User: The target is molybdopterin converting factor subunit 1 from Archaea, or possibly one domain of it.
Target sequence: MIRVRMIYFAQAREAAGTKGEEFSLEKQSTVKTALSKAFEAHPKLRPLEKSIKVALNEEITQDDAKLQEGDRVALLPPVVGG
Starting antibody Fv: VH: QVQLVQSGAEVKKPGSSVKVSCKASGYTSAFIFFHWVRQAPGQGLEWIGYILMALGDTEYNQKFKDKATITADESTNTAYMELSSLRSEDTAVYYCARYGSDYHYWGQGTLVTVSS VL: DIQMTQSPSTLSASVGDRVTITCSASSSDKKLHWYQQKPGKAPKLLIYTVSNLASGVPARFSGSGSGTEFTLTISSLQPDDFATYYCHQVGFVQDTFGQGTKVEVK

Structure prediction before any mutation:
């Protein structure tokens, strides 16, 4: 098991009801695995699924990026307005 | 190659304010986390806070919550930090930084000197 | 206001010595990094995520950690290694730096 920290921004923070949380995931889990767990834990995030960008350790990443112990996964919904 | 270029040194009087800039080049994503870190003469590094440029979200070290205001301009890929009510103990080199996966990028530092 | 404790604060050493610097953190978070800083220059990343060597950093540098205790080791000190070293933990909400360890010529 690896420990990963989720960080929720903007509308994702509102939907999750928290700034972030820790998940325990299987070794060889990916960003997609972490997102799935977040959507299960916080169903209000599901409407944002198609539009959310993800940062892994403060760098934009793809769903297939592999996770390691202590990784930080930030959910970045689109900027509204503008 | 990512590069962070900061504004030049400032000399300020107590009670005034200063605004330091940090421009990122070589990076095109609006989702840039800009961190600010200070180093007083002969002292260690202290984290001030960050801004996520595209969203405007900020986090601050509690120590600097009422001292520093971090903003950004997405159109120029530039972060700003304003320090208010300057006192002599605010004299320091102020760095901006961006954390990558296996590289952390640092600006050259901006010396702010507060003296009468 | 939360700062990690580094030990020692100052270390006198000779070229060829094995140097060990420790950092006691407030959490077991594995996003702990080590930096080298020389006078007048910005910090340079040496080790990321406890034990990973940053690009271009000599193999004589290594990092390890267990629980809240983390260690930077220089296996055989070189002239270029006289500098100040900082640990840095990227926390859930806030970053924390250690107070620094100055490695000086003996």
């Amino acid at each position: 098991m690896i420990r990963v920290r989720m960080i929720y921004f903007a509308q994702a923070r509102e939907a999750a009801g928290t700034k972030g949380e820790e998940f325990s995931l299987e070794k060889q889990s990916t960003v997609k695995t972490a997102l799935s767990k977040a959507f299960e834990a916080h169903p209000k995030l599901r409407p944002l699924e198609k539009s959310i960008k993800v940062a892994l350790n403060e760098e934009i990443t793809q769903d297939d990026a592999k996770l390691q112990e202590g990784d930080r996964v930030a959910l970045l919904p689109p900027v509204v307005g503008g | 190659q990512v590069q962070l270029v900061q504004s030049g040194a400032e000399v300020k009087k107590p009670g005034s304010s200063v605004k330091v800039s940090c421009k990122a080049s070589g990076y095109t994503s609006a989702f840039i986390f800009f961190h600010w870190v200070r180093q007083a003469p002969g002292q260690g590094l202290e984290w001030i806070g960050y801004i996520l440029m595209a969203l405007g979200d900020t986090e601050y070290n509690q120590k600097f919550k009422d001292k520093a205001t971090i903003t950004a301009d997405e159109s120029t890929n530039t972060a700003y930090m304003e320090l208010s009510s300057l006192r002599s103990e605010d004299t320091a080199v102020y760095y901006c930084a961006r954390y990558g996966s296996d590289y952390h990028y640092w600006g050259q530092g901006t010396l702010v000197t507060v003296s009468s | 206001d939360i700062q990690m404790t580094q030990s020692p604060s100052t270390l006198s050493a000779s070229v060829g010595d094995r140097v060990t610097i420790t950092c006691s953190a407030s959490s077991s978070d594995k996003k702990l990094h080590w930096y080298q800083q020389k006078p007048g220059k910005a910090p340079k990343l040496l080790i990321y995520t406890v034990s990973n060597l940053a690009s271009g950093v000599p193999a004589r540098f290594s990092g390890s950690g267990s629980g809240t205790e983390f260690t930077l080791t220089i296996s055989s000190l070189q002239p270029d290694d006289f500098a100040t070293y900082y640990c840095h933990q990227v926390g859930f909400v806030q970053d924390t730096f250690g107070q620094g360890t100055k490695v000086e010529v003996k």
What is the site like?

Expert: It spans target strands carrying Arg5, Phe9, Arg72 and Leu76, and loops carrying Asn57 to Ile60 and Val79, so it mixes charged and hydrophobic surface. Numbering is sequential along each chain. All structures and binding effects here are computed, with no experimental measurement behind them. Each candidate is compared with its parent, the best design so far.

User: Is heavy-chain p.Phe33His + p.Ala54Gly beneficial, detrimental or neutral?

Expert: Strongly detrimental, by prediction. In the parent, heavy-chain Phe33 rests against target Phe9 and Glu58, while heavy-chain Ala54 only grazes target Val79. The candidate has no reliable pose. Polar histidine may suit Phe9 poorly, but the two changes cannot be separated.

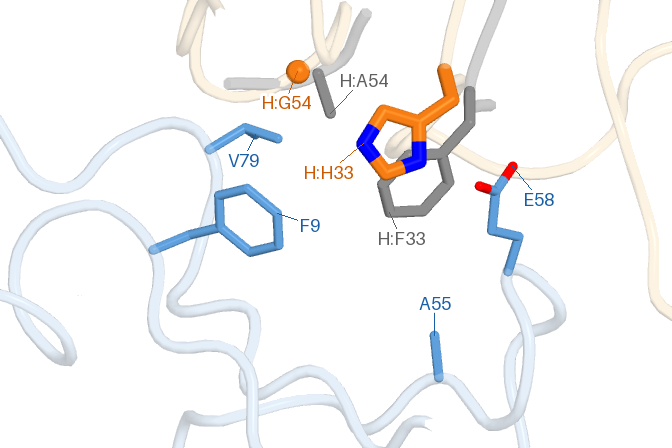
Heavy-chain p.Phe33His + p.Ala54Gly near target Phe9, Glu58 and Val79, with old side chains gray, new ones orange and target residues blue. Throughout, dashed lines are the polar contacts of just the one model drawn; a bond that most other predictions lack is treated as absent in the text.

User: Does heavy-chain p.Leu55Met + light-chain p.Lys30Tyr + p.Gly91Phe lose or gain affinity?

Expert: It gains predicted affinity and becomes the parent. Heavy-chain Met55 keeps target Phe9 and trades Val79 for Leu76. Light-chain Tyr30 leaves target Glu69 to lie against Arg3, Arg5 and Gly70 and hydrogen-bond to Glu22. Light-chain Phe91 also reaches target Arg5. Rings pair well with arginine's flat, charged end, which may contribute.

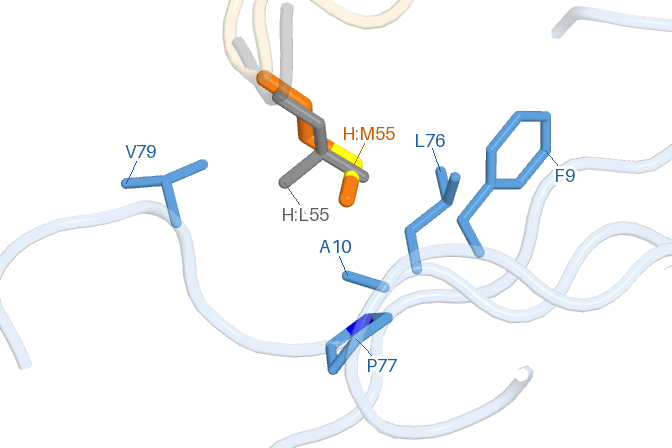
Heavy-chain p.Leu55Met beside target Phe9, Leu76 and Val79.

User: Does heavy-chain p.Asp57Gly + p.Arg98Lys + p.Tyr99Asn + p.Ser101Gly strengthen binding?

Expert: No, predicted binding gets weaker. Heavy-chain Gly57 gives up target Phe9, heavy-chain Asn99 loses the tyrosine's contact with target Glu58, and heavy-chain Gly101 drops a backbone hydrogen bond to target Glu59. Heavy-chain position 98 had little contact to lose. The smaller side chains probably leave the site less well covered.

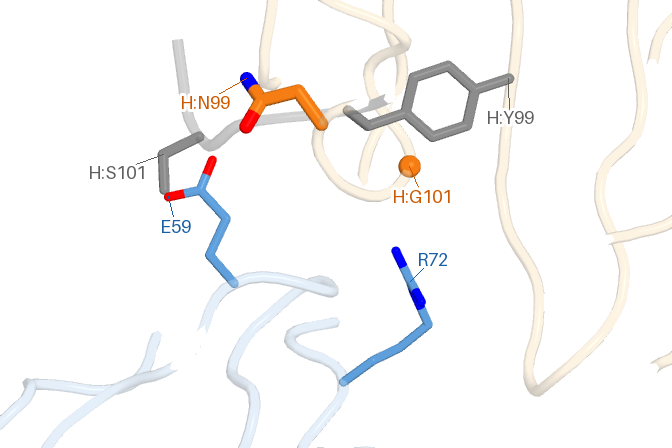
Heavy-chain p.Ser101Gly + p.Tyr99Asn near target Glu59 and Arg72, with the parent laid onto the new pose.

User: Consider heavy-chain p.Ser29Ile + p.Ser101Met. Does it raise, lower or preserve binding?

Expert: It roughly preserves predicted binding, and the parent stays. Heavy-chain Ile29 loses only a faint contact with target Ile60. Heavy-chain Met101 exchanges the backbone hydrogen bond to target Glu59 for contact with Leu56 and Asn57. That added surface may offset the lost bond and the salt bridges lost at target Lys19 and Arg5.

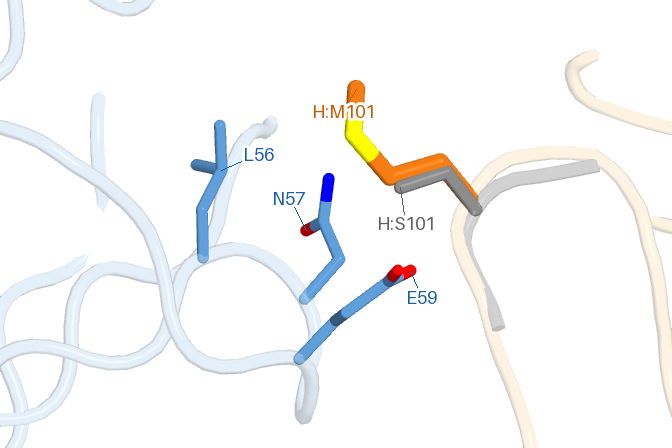
Heavy-chain p.Ser101Met beside target Leu56, Asn57 and Glu59.

User: Which label fits heavy-chain p.Met55Phe + light-chain p.Lys31Tyr: beneficial, detrimental or neutral?

Expert: Detrimental, in the prediction. Heavy-chain Phe55 covers target Leu76, Pro77 and Val79 but leaves Phe9. Light-chain Tyr31 hydrogen-bonds to target Arg3, but lacks the lysine's positive charge and its salt bridge with target Asp71. Either trade could be responsible.

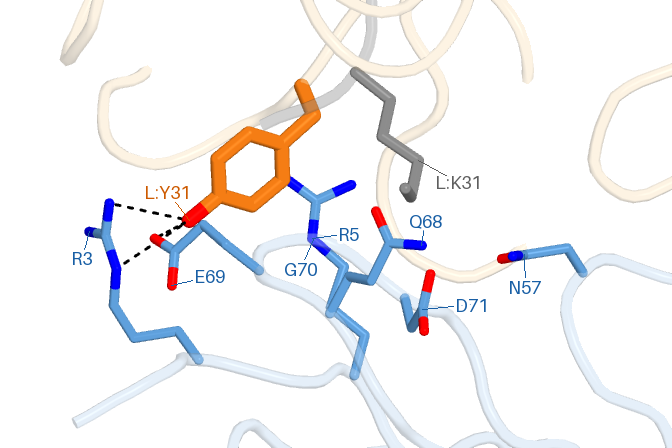
Light-chain p.Lys31Tyr among target Arg3, Glu69, Gly70 and Asp71.

User: Is affinity lost or gained with heavy-chain p.Phe33Gln + p.Asp57Thr + light-chain p.Phe92Met?

Expert: Much of the predicted affinity is lost. The parent's heavy-chain Phe33 and Asp57 both meet target Phe9, and light-chain Phe92 lies across target Arg5, Ile7 and Gly20. With all three replaced, no dependable pose emerges. Removing two rings at once may strip away too much flat contact surface.

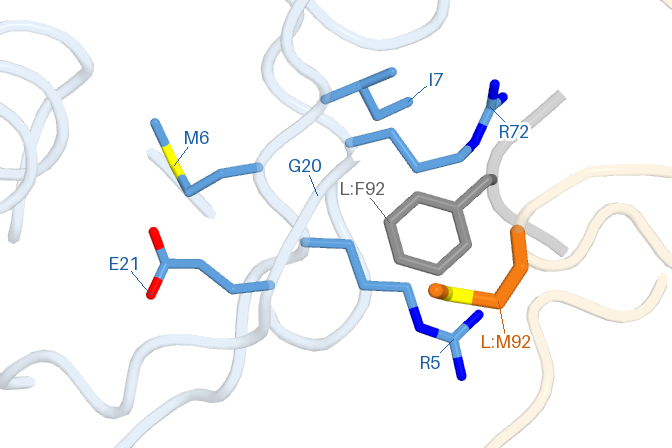
Light-chain p.Phe92Met near target Arg5, Ile7 and Gly20, with the candidate laid onto the parent's pose.

User: Is binding stronger with heavy-chain p.Phe33Ile + light-chain p.Tyr30Gly + p.Val90Thr?

Expert: No, it is predicted to weaken. Heavy-chain Ile33 keeps target Glu58 but misses Phe9. Light-chain Gly30 forfeits the tyrosine's contacts, and light-chain Thr90 leaves target Arg72. Light-chain Asp29, Phe91 and Phe92 also lose target Arg5. Although that last ring moves to target Phe9 and Glu58, it apparently cannot compensate.

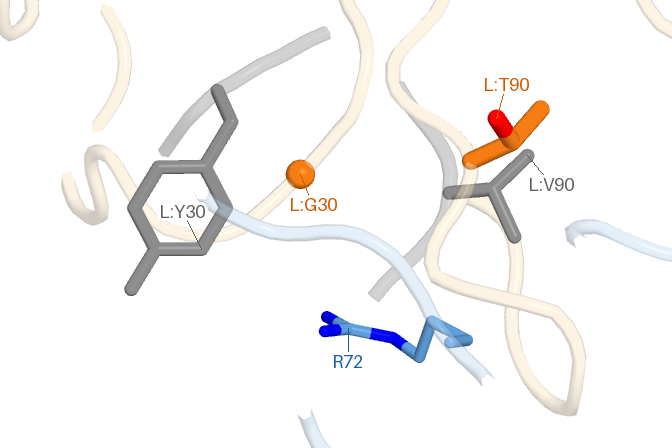
Light-chain p.Tyr30Gly + p.Val90Thr near target Arg72, with the parent laid onto the new pose.

User: Does heavy-chain p.Phe33Met + light-chain p.Ser28Ala + p.Phe91Gly + p.Val93Tyr raise, lower or preserve binding?

Expert: Predicted binding is about preserved, so the parent stays. Heavy-chain Met33 holds both target Phe9 and Glu58, suggesting that a long, flexible, nonpolar chain can stand in for the ring. Light-chain Gly91 loses target Arg5, light-chain Tyr93 moves from target Ile7 to Lys19, and light-chain position 28 makes no lasting contact either way.

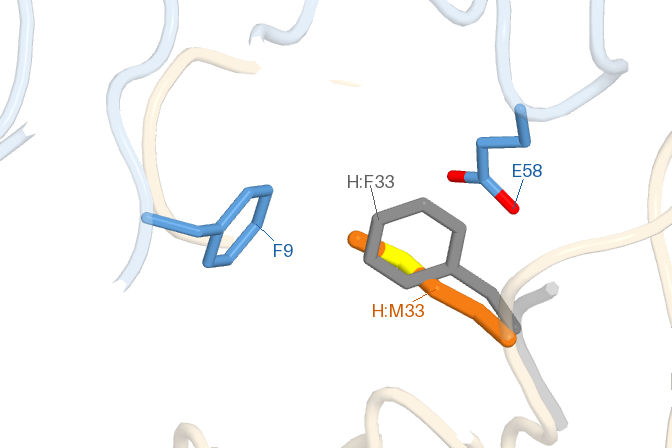
Heavy-chain p.Phe33Met beside target Phe9 and Glu58.

User: Would you call heavy-chain p.Phe33Ile + p.Tyr99Leu beneficial, detrimental or neutral?

Expert: It is predicted to be strongly detrimental. Heavy-chain Ile33 again misses target Phe9, heavy-chain Leu99 only brushes target Glu58 and Arg72, and heavy-chain Ser101 loses its bond to target Glu59. Both replacements are hydrophobic, so the likely problem is shape: short, branched chains lack the rings' reach.

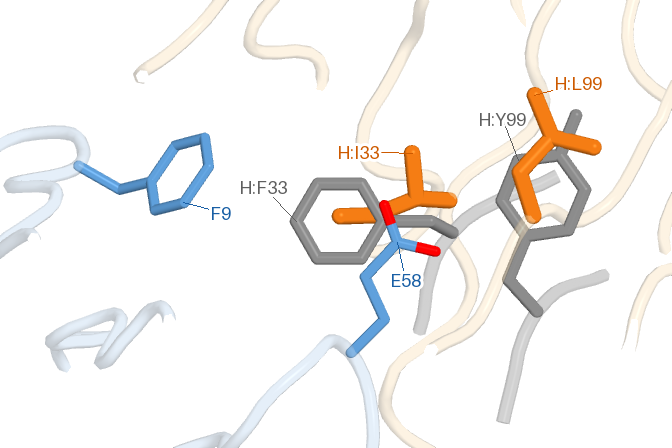
Heavy-chain p.Phe33Ile + p.Tyr99Leu beside target Phe9 and Glu58.

User: Does heavy-chain p.Phe31Tyr + p.Met55Tyr + light-chain p.Lys31Asn + p.Asp95Tyr lose or gain affinity?

Expert: It gains predicted affinity and is the new parent. Heavy-chain Tyr31 meets target Lys53, Ile60 and Leu76, where the parent's phenylalanine has no stable contact. Heavy-chain Tyr55 spreads from target Phe9 to Val79 and hydrogen-bonds to the Pro77 backbone. Light-chain Asn31 swaps the salt bridge for hydrogen bonds to target Asn57 and the Gly70 backbone. Light-chain Tyr95, replacing an idle aspartate, bonds to target Glu58 and Arg72, as a hydroxyl can both donate and accept. No single change can take the credit.

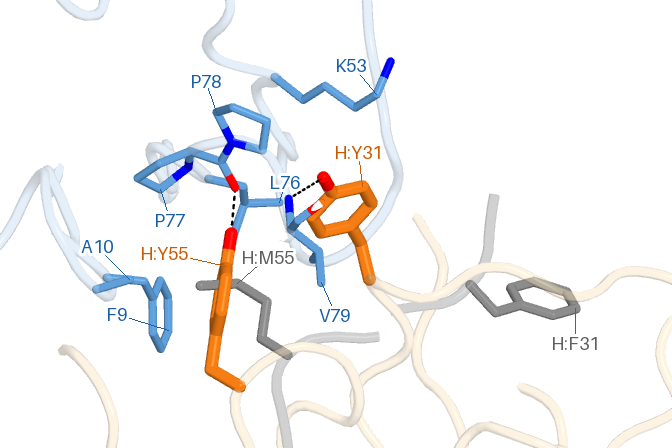
Heavy-chain p.Met55Tyr + p.Phe31Tyr among target Phe9, Lys53, Leu76, Pro77 and Val79.

User: Does heavy-chain p.Phe33Ile + p.Tyr99Leu + p.Ser101Leu + light-chain p.Tyr95Glu strengthen binding?

Expert: No, predicted binding gets far weaker. Heavy-chain Ile33 and Leu99 repeat their earlier losses, and heavy-chain Leu101 trades hydrogen bonds to target Glu59 for contact with Asn57. Light-chain Glu95 loses both of the tyrosine's bonds and sets a negative charge beside target Glu58, which probably adds repulsion.

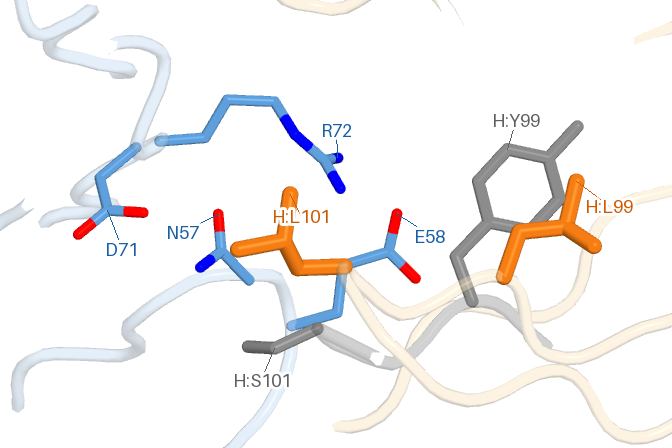
Heavy-chain p.Ser101Leu + p.Tyr99Leu near target Asn57, Glu58 and Arg72, with the parent laid onto the new pose.

User: Consider heavy-chain p.Tyr31Arg + p.Tyr55Asp + light-chain p.Asn31Ser + p.Tyr95Asn. Is binding raised, lowered or preserved?

Expert: Sharply lowered, by prediction. The pose shifts, with heavy-chain Arg31 just skimming target Ile60 and heavy-chain Asp55 hardly reaching target Ala10 and Val79. Light-chain Ser31 retains only the bond to target Gly70, and light-chain Asn95 has no persistent contact. Short, charged aspartate seems a poor cover for the hydrophobic patch, though three tyrosines go together here.

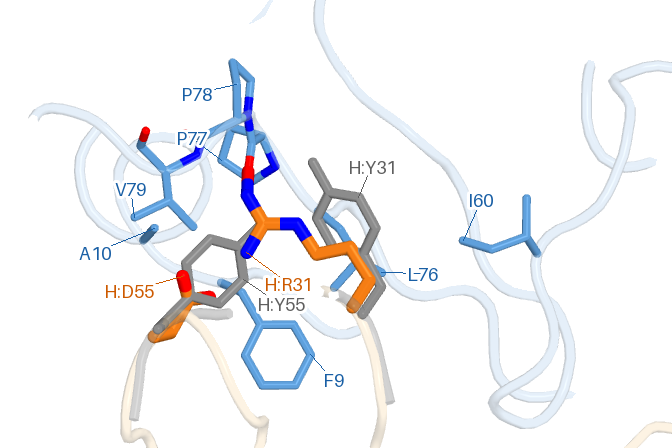
Heavy-chain p.Tyr31Arg + p.Tyr55Asp near target Ala10, Ile60, Leu76 and Val79.

User: Choose a label for heavy-chain p.Tyr55Arg + light-chain p.Tyr30Glu: beneficial, detrimental or neutral.

Expert: Beneficial, by prediction, and it becomes the parent. Heavy-chain Arg55 touches fewer residues, but keeps target Leu76 and Val79, plausibly through its long stem, and the Pro77 backbone bond. Light-chain Glu30 puts a like charge near target Glu69, so the local contacts don't explain the gain. A rearrangement may: heavy-chain Ala30 now forms a backbone-to-backbone hydrogen bond with target Ile60, heavy-chain Ile32 rests on that same residue, and heavy-chain Tyr31 moves to target Glu59.

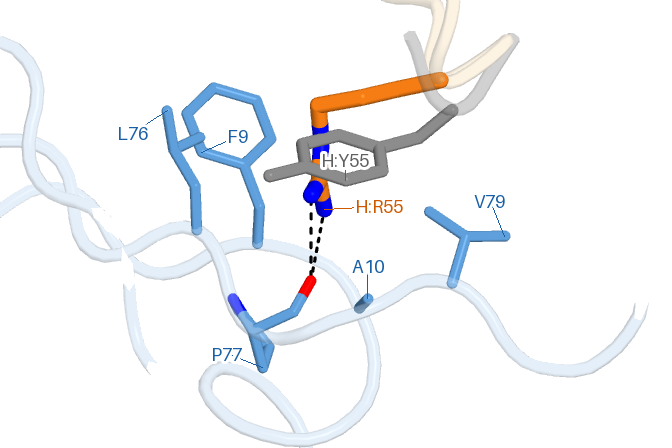
Heavy-chain p.Tyr55Arg beside target Leu76, Pro77 and Val79, with the parent laid onto the new pose.

User: Does light-chain p.Glu30Tyr + p.Phe92His lose or gain affinity?

Expert: It loses predicted affinity. Light-chain Tyr30 removes the like-charge pairing and contacts target Arg3 and Glu69, while light-chain His92 meets target Arg5, Gly20 and Glu21 just as phenylalanine does. Light-chain Ser28 loses a backbone bond to target Arg5, and histidine offers less nonpolar surface, but the cause remains unclear.

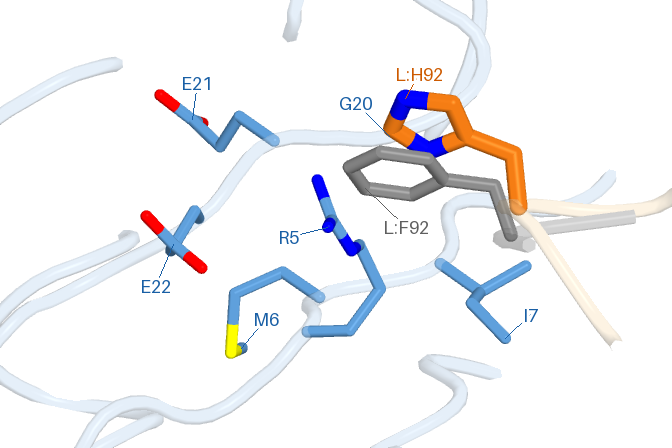
Light-chain p.Phe92His beside target Arg5, Gly20 and Glu21.

User: Does heavy-chain p.Ala30Ser + light-chain p.Val90Thr strengthen binding?

Expert: No, modelled binding gets weaker. Heavy-chain Ser30 loses the backbone pairing with target Ile60, and light-chain Thr90 keeps only a glancing contact with target Arg72. Each change introduces a hydroxyl, which may be costly to bury without a partner.

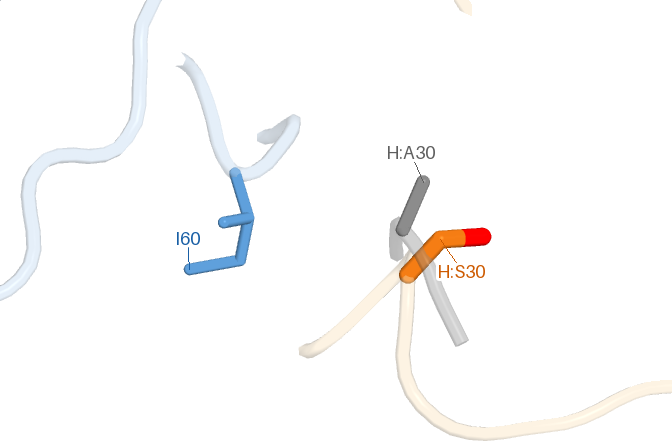
Heavy-chain p.Ala30Ser beside target Ile60.

User: Does heavy-chain p.Tyr31Arg + p.Glu59Arg + light-chain p.Phe92Trp + p.Val93Ile raise, lower or preserve binding?

Expert: It greatly lowers predicted binding, and no trustworthy pose results. The parent's heavy-chain Glu59 forms salt bridges with target Arg13 and Lys19, so reversing its charge probably repels them. The changes also remove heavy-chain Tyr31 from target Glu59, enlarge the light-chain ring on target Arg5 and alter the marginal light-chain Val93, so the cause is uncertain.

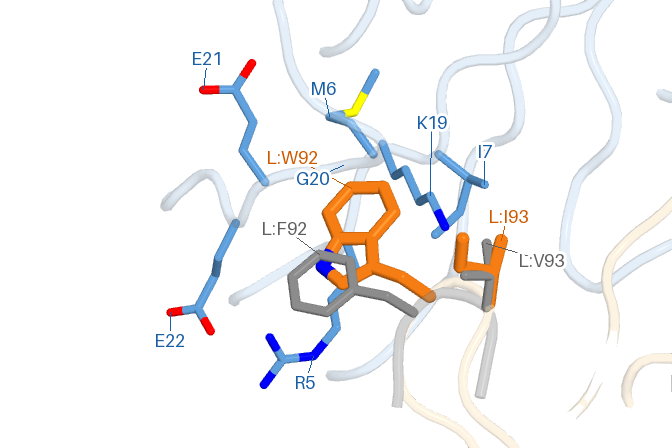
Light-chain p.Phe92Trp + p.Val93Ile near target Arg5, Ile7 and Lys19, with the candidate laid onto the parent's pose.

User: Is heavy-chain p.Arg55Tyr + p.Gly100Ala + light-chain p.Val90Thr beneficial, detrimental or neutral?

Expert: Detrimental, in the prediction. Heavy-chain Tyr55 adds contact with target Ala10 and Pro77, heavy-chain Ala100 remains peripheral, and light-chain Thr90 still meets target Arg72. However, heavy-chain Tyr31 returns to target Lys53 and Leu76, and heavy-chain Ala30 and Ile32 release target Ile60. That suggests the loop's arrangement matters more than extra contact at heavy-chain position 55.

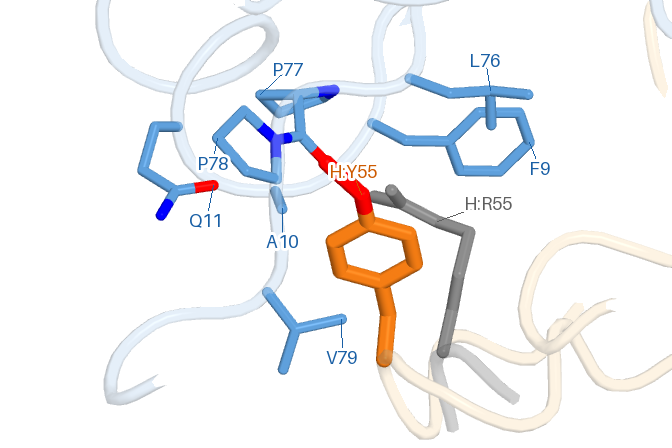
Heavy-chain p.Arg55Tyr beside target Ala10, Leu76, Pro77 and Val79.

User: Which design is best overall?

Expert: The current parent, predicted to bind far better than the start, with a confidently modelled interface. It carries heavy-chain p.Phe31Tyr + p.Leu55Arg + light-chain p.Lys30Glu + p.Lys31Asn + p.Gly91Phe + p.Asp95Tyr.
Final sequences: VH: QVQLVQSGAEVKKPGSSVKVSCKASGYTSAYIFFHWVRQAPGQGLEWIGYILMARGDTEYNQKFKDKATITADESTNTAYMELSSLRSEDTAVYYCARYGSDYHYWGQGTLVTVSS VL: DIQMTQSPSTLSASVGDRVTITCSASSSDENLHWYQQKPGKAPKLLIYTVSNLASGVPARFSGSGSGTEFTLTISSLQPDDFATYYCHQVFFVQYTFGQGTKVEVK

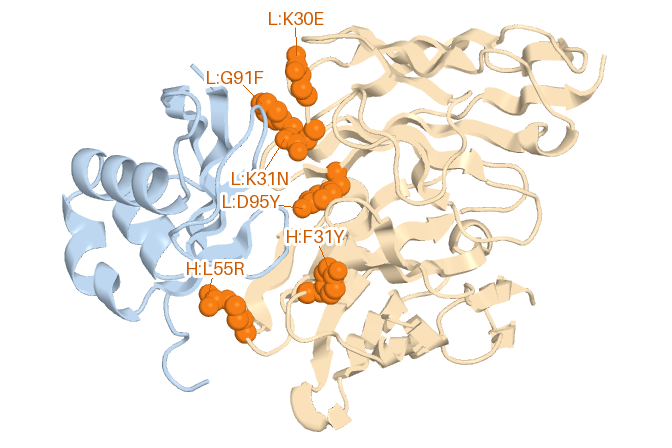
The final complex, with the target pale blue, the binder pale orange and side chains that differ from the start as orange spheres.

User: What does this target want from a binder?

Expert: The predictions favor enclosing target Phe9 and Glu58, with phenylalanine or perhaps methionine at heavy-chain 33 and tyrosine at heavy-chain 99 and light-chain 95. They favor a long side chain at heavy-chain 55 that covers target Leu76 and Val79 and bonds to the Pro77 backbone, along with heavy-chain Ala30, Tyr31 and Ile32 against target Glu59 and Ile60. On the charged surfaces, they favor light-chain Phe91 and Phe92 on target Arg5, light-chain Val90 and Asn31 on target Arg72, and an acid at heavy-chain 59 facing target Arg13 and Lys19.

They disfavor polar or branched residues at heavy-chain 33, smaller ones at heavy-chain 99, arginine at heavy-chain 31 or 59, aspartate at heavy-chain 55, threonine at light-chain 90 and an acid beside target Glu58. Every change comes bundled with others, so each of these preferences is an inference.